A tyrosine projecting from a loop marked one end of the binding site on the ribosomal processing cysteine protease Prp from Thermoactinomycetaceae. Beyond it lay a largely nonpolar helical surface, which a 79-residue minibinder covered with two helices.

Target: MIQVRVKRDGQNRVKRVLITGHADYGEYGKDIVCAAVSGISIGMVNAIEQMFGVQVHRDDDGDGKIDCFLPDQVKDPDTREKIGLLLEAMVVSLENVAEAYSSYVRISDWKS

Starting binder: MNEKNMTKKERRIAALMFAMNGFFIAAYILARNGVPRRYVEVALEEARKFVDASGSPEAERQYREARDRARRIVRERDQ

Computed backbone of the complex, before any changes:
Amino acid sequence: MIQVRVKRDGQNRVKRVLITGHADYGEYGKDIVCAAVSGISIGMVNAIEQMFGVQVHRDDDGDGKIDCFLPDQVKDPDTREKIGLLLEAMVVSLENVAEAYSSYVRISDWKS
Amino acid sequence: MNEKNMTKKERRIAALMFAMNGFFIAAYILARNGVPRRYVEVALEEARKFVDASGSPEAERQYREARDRARRIVRERDQ
């Protein structure tokens, strides 16, 4: 089961998207889900870097987690808003995958 | 949908189309929120890479529709 945890700020803007979970090799259709999730999340991180020169992804020792966040070092409010819009687009796109493959992807709010 | 009998090629195309649609969504959100056209075009360029990798006529058709929609939103917003 792939878990997508979304953290939002007090204005309901996406602040962090944490994608975790173990691929169960041998289950039919799981390669579609893993590829779609990777294409969306990694592609969006790369697009944000191309657009704004901001790294929003942190690799975490290579254990298969994807951790996206809006860095505090980005101070410009307009840039922060635009990055937030792309993080929202990532969440909406992952919701489409979860709707199509609800047995393989779960999206939930992160409250801490 | 019959995932049990999909070929390796069909599974690859399906995954690419989910990623493609993600970038259509990005393009629409940026366009509706007043973000400069150059960023909308970057999102469309990312979608295009997935279309090209797919080799799918359906992905090509969806891309043209999404591109035209995103560009129309920008034009109407900027008038």

All structures and binding outcomes here were computed, not measured. The binder's opening loop made backbone hydrogen bonds to that tyrosine, Y28, while binder R11 formed a salt bridge with target D31.

## Round 1: A26→E/I29→M/F50→Y

In the binder's first helix, A26 rested on target M44 and I29 on target L85 and A89; F50, in the second, grazed target G39. The changes were predicted to be severely damaging. No reliable pose emerged, possibly because glutamate brought a charge against nonpolar M44.

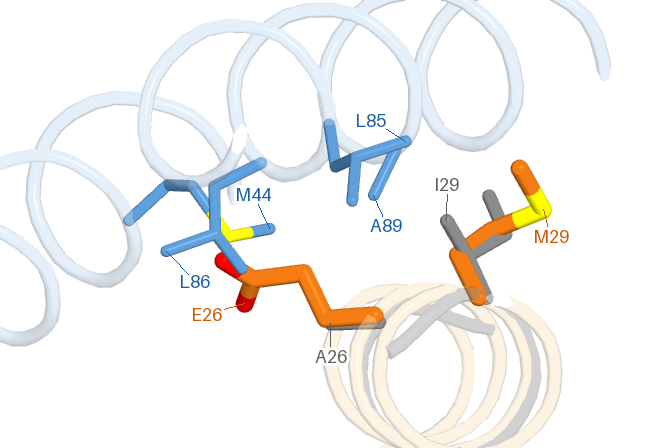
A26→E and I29→M overlaid on the earlier pose, with old side chains gray, new ones orange and target M44, L85, L86 and A89 blue. Throughout, dashed lines are the polar contacts of just the one model drawn; the text counts only contacts that most of the models share.

## Round 2: E3→D/M17→I/F23→M

Binder loop residue E3 had a backbone hydrogen bond with target Y28. In the first helix, M17 had no lasting partner and F23 covered target G43 and M44. The combination was expected to enhance affinity and became the running best.

M23 kept both partners, D3 only brushed Y28, and the second helix gained contacts with target N46 and A47. Flexible methionine may have let that helix settle closer, though no change was tested alone.

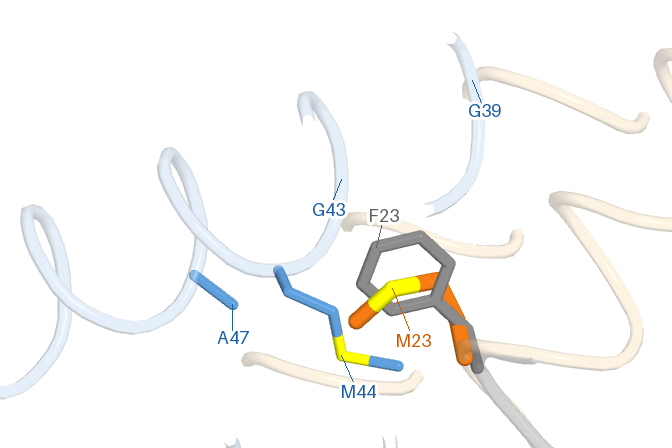
F23→M beside target G39, G43, M44 and A47.

## Round 3: G22→A

G22, in the binder's first helix, lightly touched target M44 and S93. Alanine was predicted to be neutral and was not kept. Its methyl group reached target I40, perhaps offsetting contacts lost by binder F18 and E46.

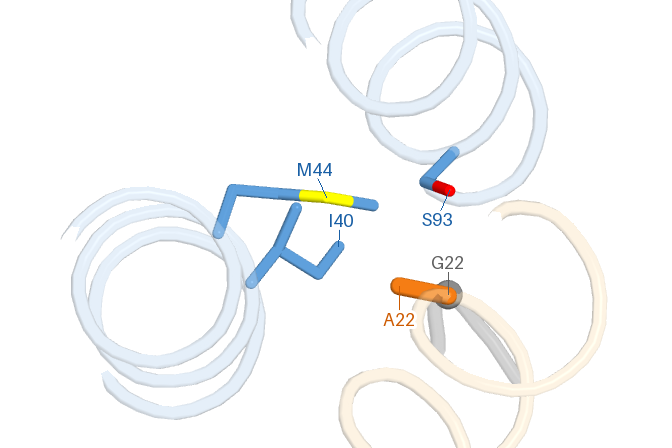
G22→A near target I40, M44 and S93.

## Round 4: F50→L

Binder F50 now lay across target G39 and G43. The calculation was indifferent to leucine, so phenylalanine stayed. L50 made no stable contact, suggesting that the ring's cover of these glycines contributed little.

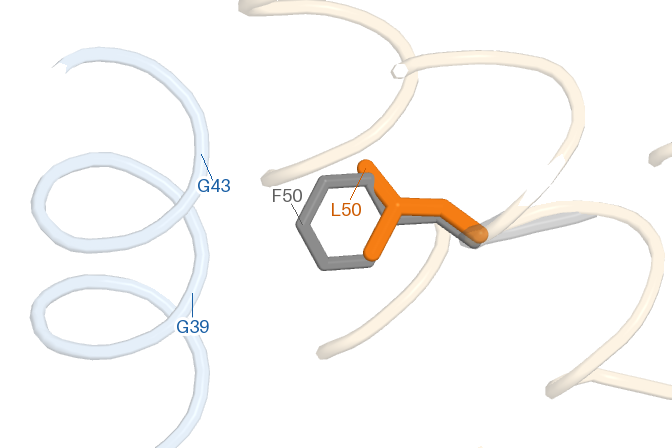
F50→L opposite target G39 and G43.

## Round 5: A14→V

A14, in the binder's first helix, had no persistent target contact. Valine was predicted to be beneficial and joined the running best. It just reached target I32 and Y101, while binder M1 settled against Y101. The branched side chain may have filled spare room at this nonpolar edge.

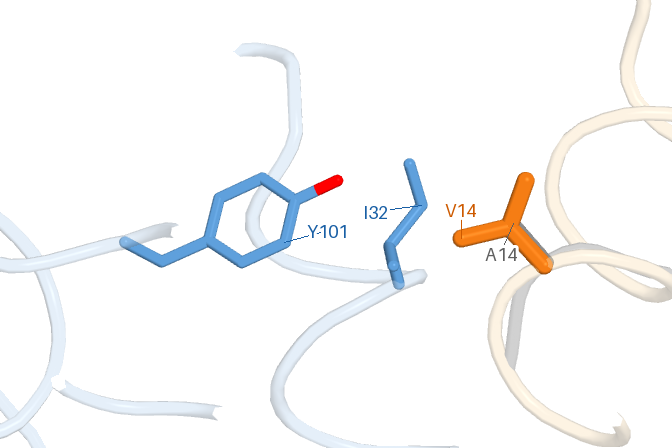
A14→V beside target I32 and Y101.

## Round 6: A15→M/L30→F/E46→T

Binder A15 sat against target A35 and A36, L30 against target M51, L85 and L86, and E46 against target A47. The calculation strongly disfavored this set and gave no dependable pose. Two enlarged side chains on the first helix could have crowded the interface.

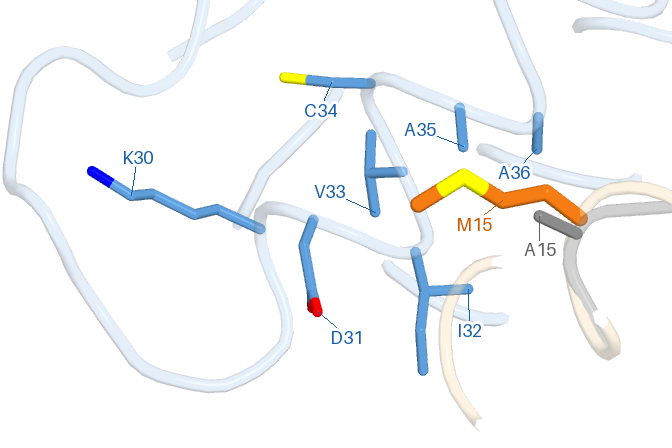
A15→M overlaid on the earlier pose, near target I32, A35 and A36.

## Round 7: D3→V/A15→E/I25→Q

On the target, Y28 and I32 met binder D3, A35 and A36 met binder A15, and A89 and V92 met binder I25. These changes were expected to reduce affinity sharply. E15 retained A35, but V3 and Q25 made only glancing contacts. Polar groups at binder positions 15 and 25 probably suited their nonpolar surroundings poorly.

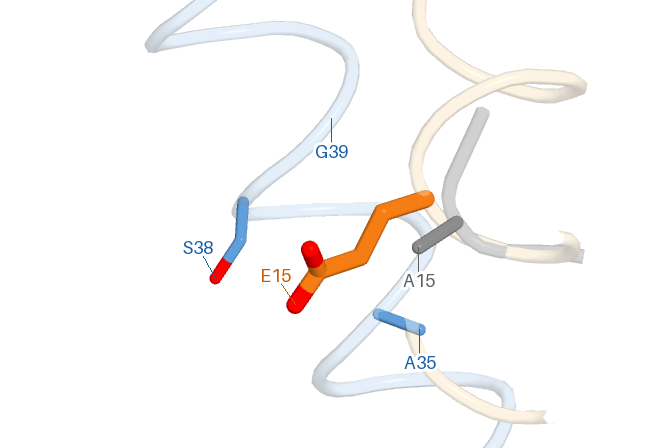
A15→E near target A35, S38 and G39, with the old binder overlaid on the new pose.

## Round 8: F18→L

F18, in the binder's first helix, nestled among target A36, N96, V97 and Y101. Leucine alone was predicted to be highly deleterious. Of those partners it kept only Y101, and distant contacts loosened too. The hollow apparently called for the ring's size and shape as well as its hydrophobicity.

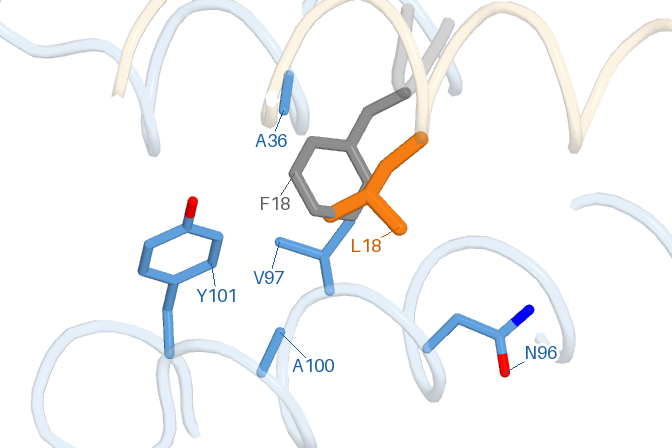
F18→L among target A36, N96, V97, A100 and Y101.

## Round 9: D3→K/F18→M/N33→D

Binder F18 occupied that same hollow, with D3 against target Y28 and I32 and N33 against target L85. The trio was heavily disfavored by the calculation. M18 lost N96 and V97, K3 merely skimmed Y28, and D33 retained L85. Losing the ring was again a plausible cause, though the altered charges may have contributed.

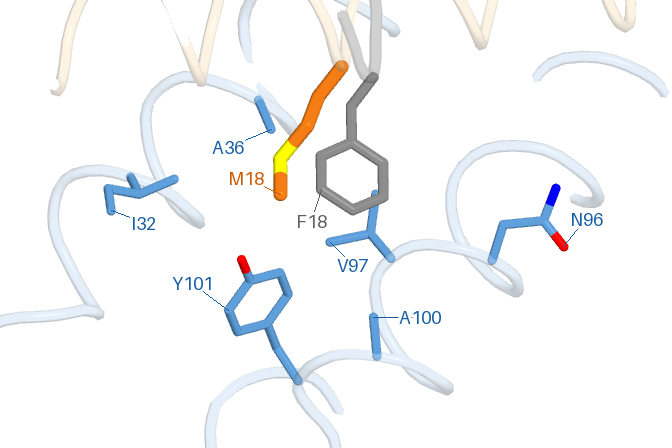
F18→M among target A36, N96, V97 and Y101.

## Round 10: M6→V/M23→L/V42→Q

Binder M6 had a backbone hydrogen bond with target Y28, M23 covered target G43 and M44, and second-helix V42 touched target A47, Q50 and M51. Predicted to be tolerated, the changes were not adopted. V6 leaned on target Y28, D31 and I32, perhaps compensating as L23 kept only G43 and Q42 only M51.

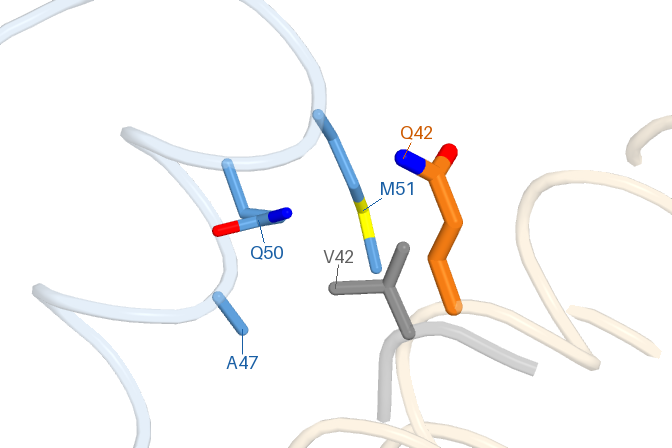
V42→Q beside target A47, Q50 and M51.

## Round 11: M1→I

The binder's first residue rested on target Y101. Isoleucine was expected to leave affinity much the same, and methionine remained. I1 found no steady partner, so this terminal contact seemed dispensable.

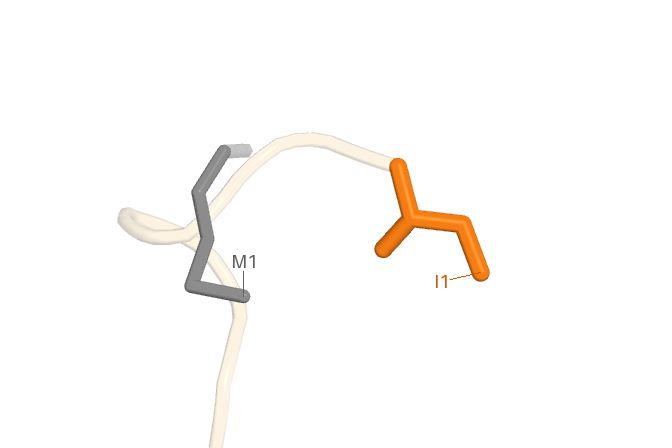
M1→I with the old binder overlaid on the new pose and no target residue close enough to draw.

## Round 12: D3→R/A15→G/Y39→I

Binder D3 touched target Y28 and I32, A15 touched target A35 and A36, and second-helix Y39 spanned target M51, F52 and K82. A large reduction in affinity was expected, and the binder could not be placed reliably. Glycine may have destabilized the first helix, while isoleucine lacked tyrosine's reach.

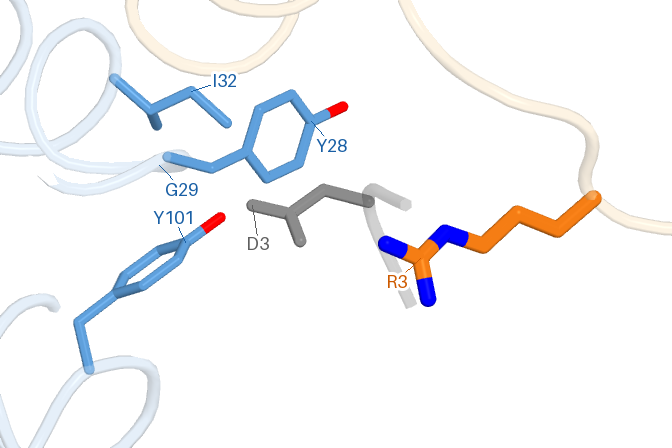
D3→R overlaid on the earlier pose, near target Y28, G29, I32 and Y101.

## Round 13: G22→T/V42→N/E45→S

Binder G22 grazed target M44 and S93, V42 met target A47, Q50 and M51, and E45 hydrogen-bonded to that same Q50. The set was predicted to be neutral and was left behind. In a shifted pose, T22 hydrogen-bonded to S93, N42 kept only M51, and S45 disengaged. One polar contact may have replaced another.

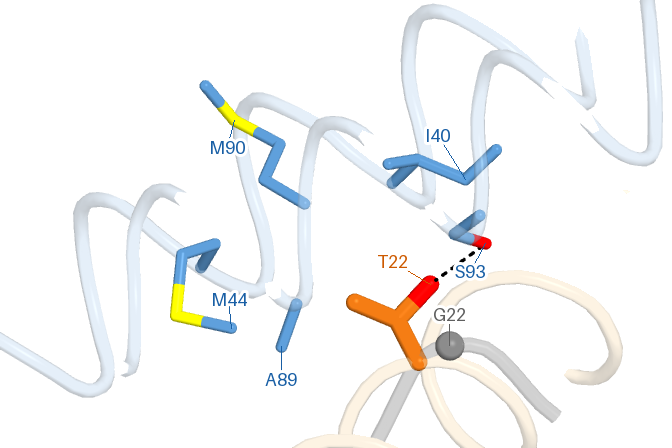
G22→T near target I40, M44 and S93.

## Round 14: M6→Y/R11→Y/A19→W

Binder M6 and R11 both hydrogen-bonded to target Y28, R11 also engaged target D31 and I32, and A19 faced target G39. The changes were predicted to be very damaging, with no trustworthy pose. Tyrosine could not preserve the salt bridge, and tryptophan probably lacked room against the target helix.

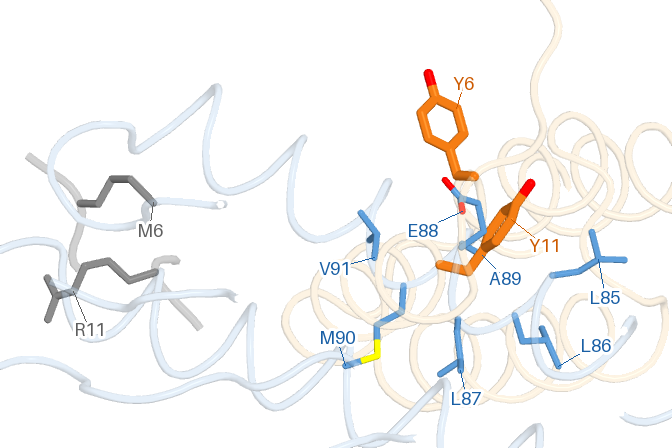
R11→Y and M6→Y overlaid on the earlier pose, with target L85 through V91 drawn.

## Round 15: D3→E

Binder D3, lying against target Y28 and I32, reverted to glutamate. The calculation favored neither version, and aspartate stayed. E3 had no lasting contact, which suggested that the gain in round 2 owed little to this position.

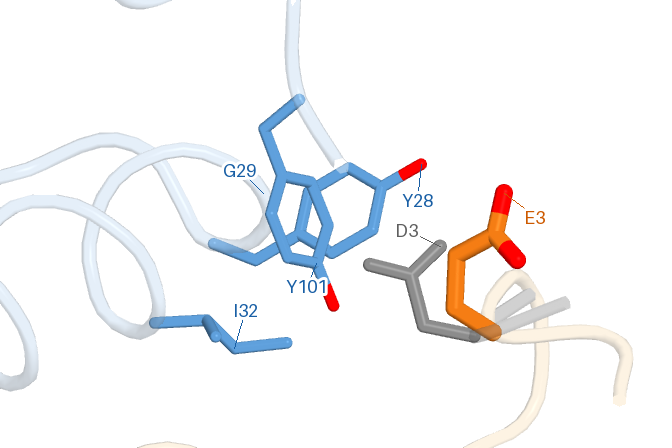
D3→E near target Y28, G29, I32 and Y101.

## Round 16: D3→E/R37→E/E46→R

Binder D3 adjoined target Y28 and I32; in the second helix, R37 had no regular partner and E46 touched target A47. The set was predicted to be tolerated but was not retained. E3 hydrogen-bonded to target Y101 and R46 to target Q50, gains possibly cancelled by packing lost elsewhere.

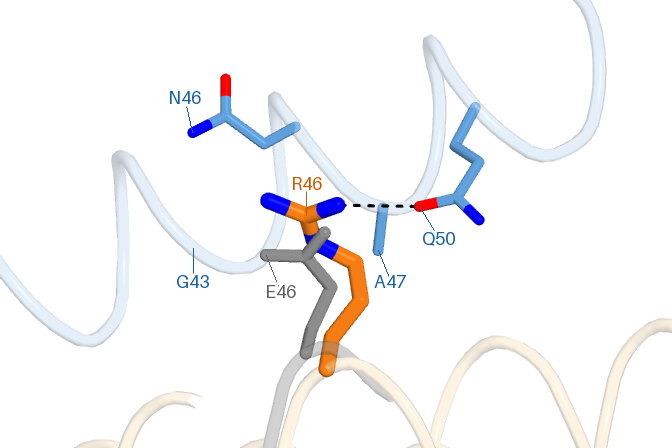
E46→R beside target G43, N46, A47 and Q50.

## Round 17: E46→Q

Binder E46, against target A47, exchanged its carboxylate for an amide. No appreciable effect on affinity was expected, and glutamate remained. Q46 only brushed target G43 and N46, implying that neither the charge nor the A47 contact mattered much.

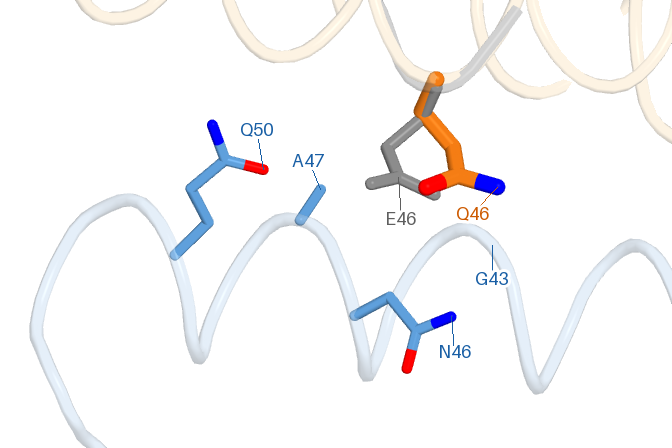
E46→Q beside target G43, N46, A47 and Q50.

## Round 18: L30→I/Y39→V/E46→S

Binder L30 and Y39 together covered target M51, F52, K82, L85 and L86, while E46 met target A47. The variant was predicted to be strongly deleterious and had no convincing pose. Since position 46 had accepted other residues, the likelier cause was poor coverage of this patch by the β-branched replacements.

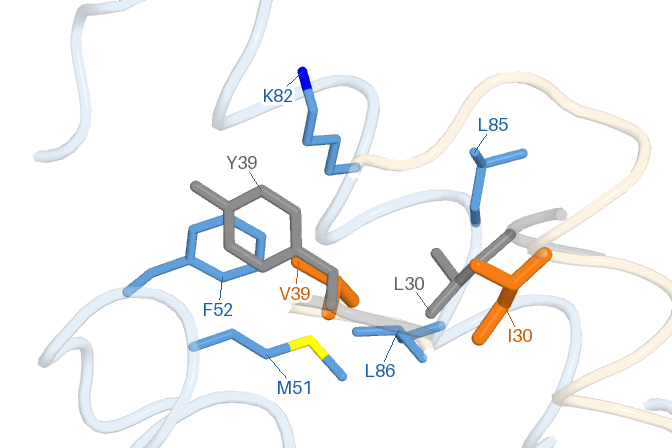
L30→I and Y39→V overlaid on the earlier pose, near target M51, F52, K82, L85 and L86.

## Round 19: A15→F

Binder A15 was tucked against target A35 and A36. Phenylalanine was predicted to be neutral and was not carried forward. Its ring reached target S38, G39 and I42, perhaps balancing binder R11's lost packing against target D31 and I32. Bulk at position 15 was therefore unlikely to explain round 6 by itself.

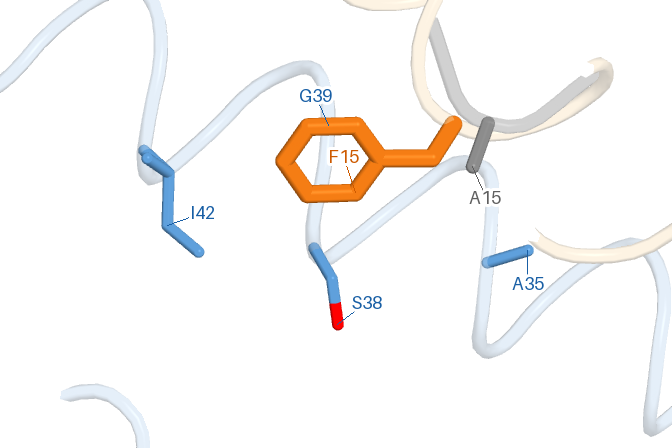
A15→F near target A35, S38, G39 and I42, with the old binder overlaid on the new pose.

## What the predictions favored

The best design carried E3→D/A14→V/M17→I/F23→M and was strongly favored over the start by the calculation.

Final binder: MNDKNMTKKERRIVALIFAMNGMFIAAYILARNGVPRRYVEVALEEARKFVDASGSPEAERQYREARDRARRIVRERDQ

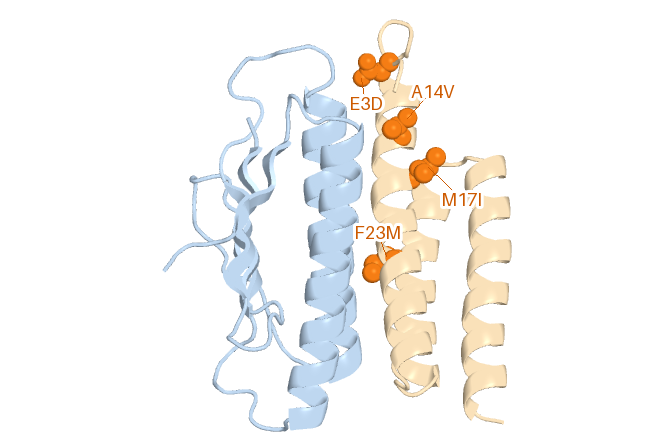
The final complex, with the target pale blue, the binder pale orange and side chains differing from the start as orange spheres.

The clearest predicted preferences were for phenylalanine at binder position 18, filling the hollow beside target V97 and Y101, and valine over alanine at 14. Combined changes suggested, less firmly, keeping binder R11 for target D31, small residues at 19 and 26, and hydrophobic side chains at 23, 25, 29, 30 and 39.

Binder positions 1, 3, 22, 42, 45, 46 and 50 accepted substitutions, and 15 took alanine or phenylalanine. The predictions argued against losing the ring at 18 and, more tentatively, against placing charges on the target's nonpolar face or trimming the binder's cover of target M51, F52 and L85.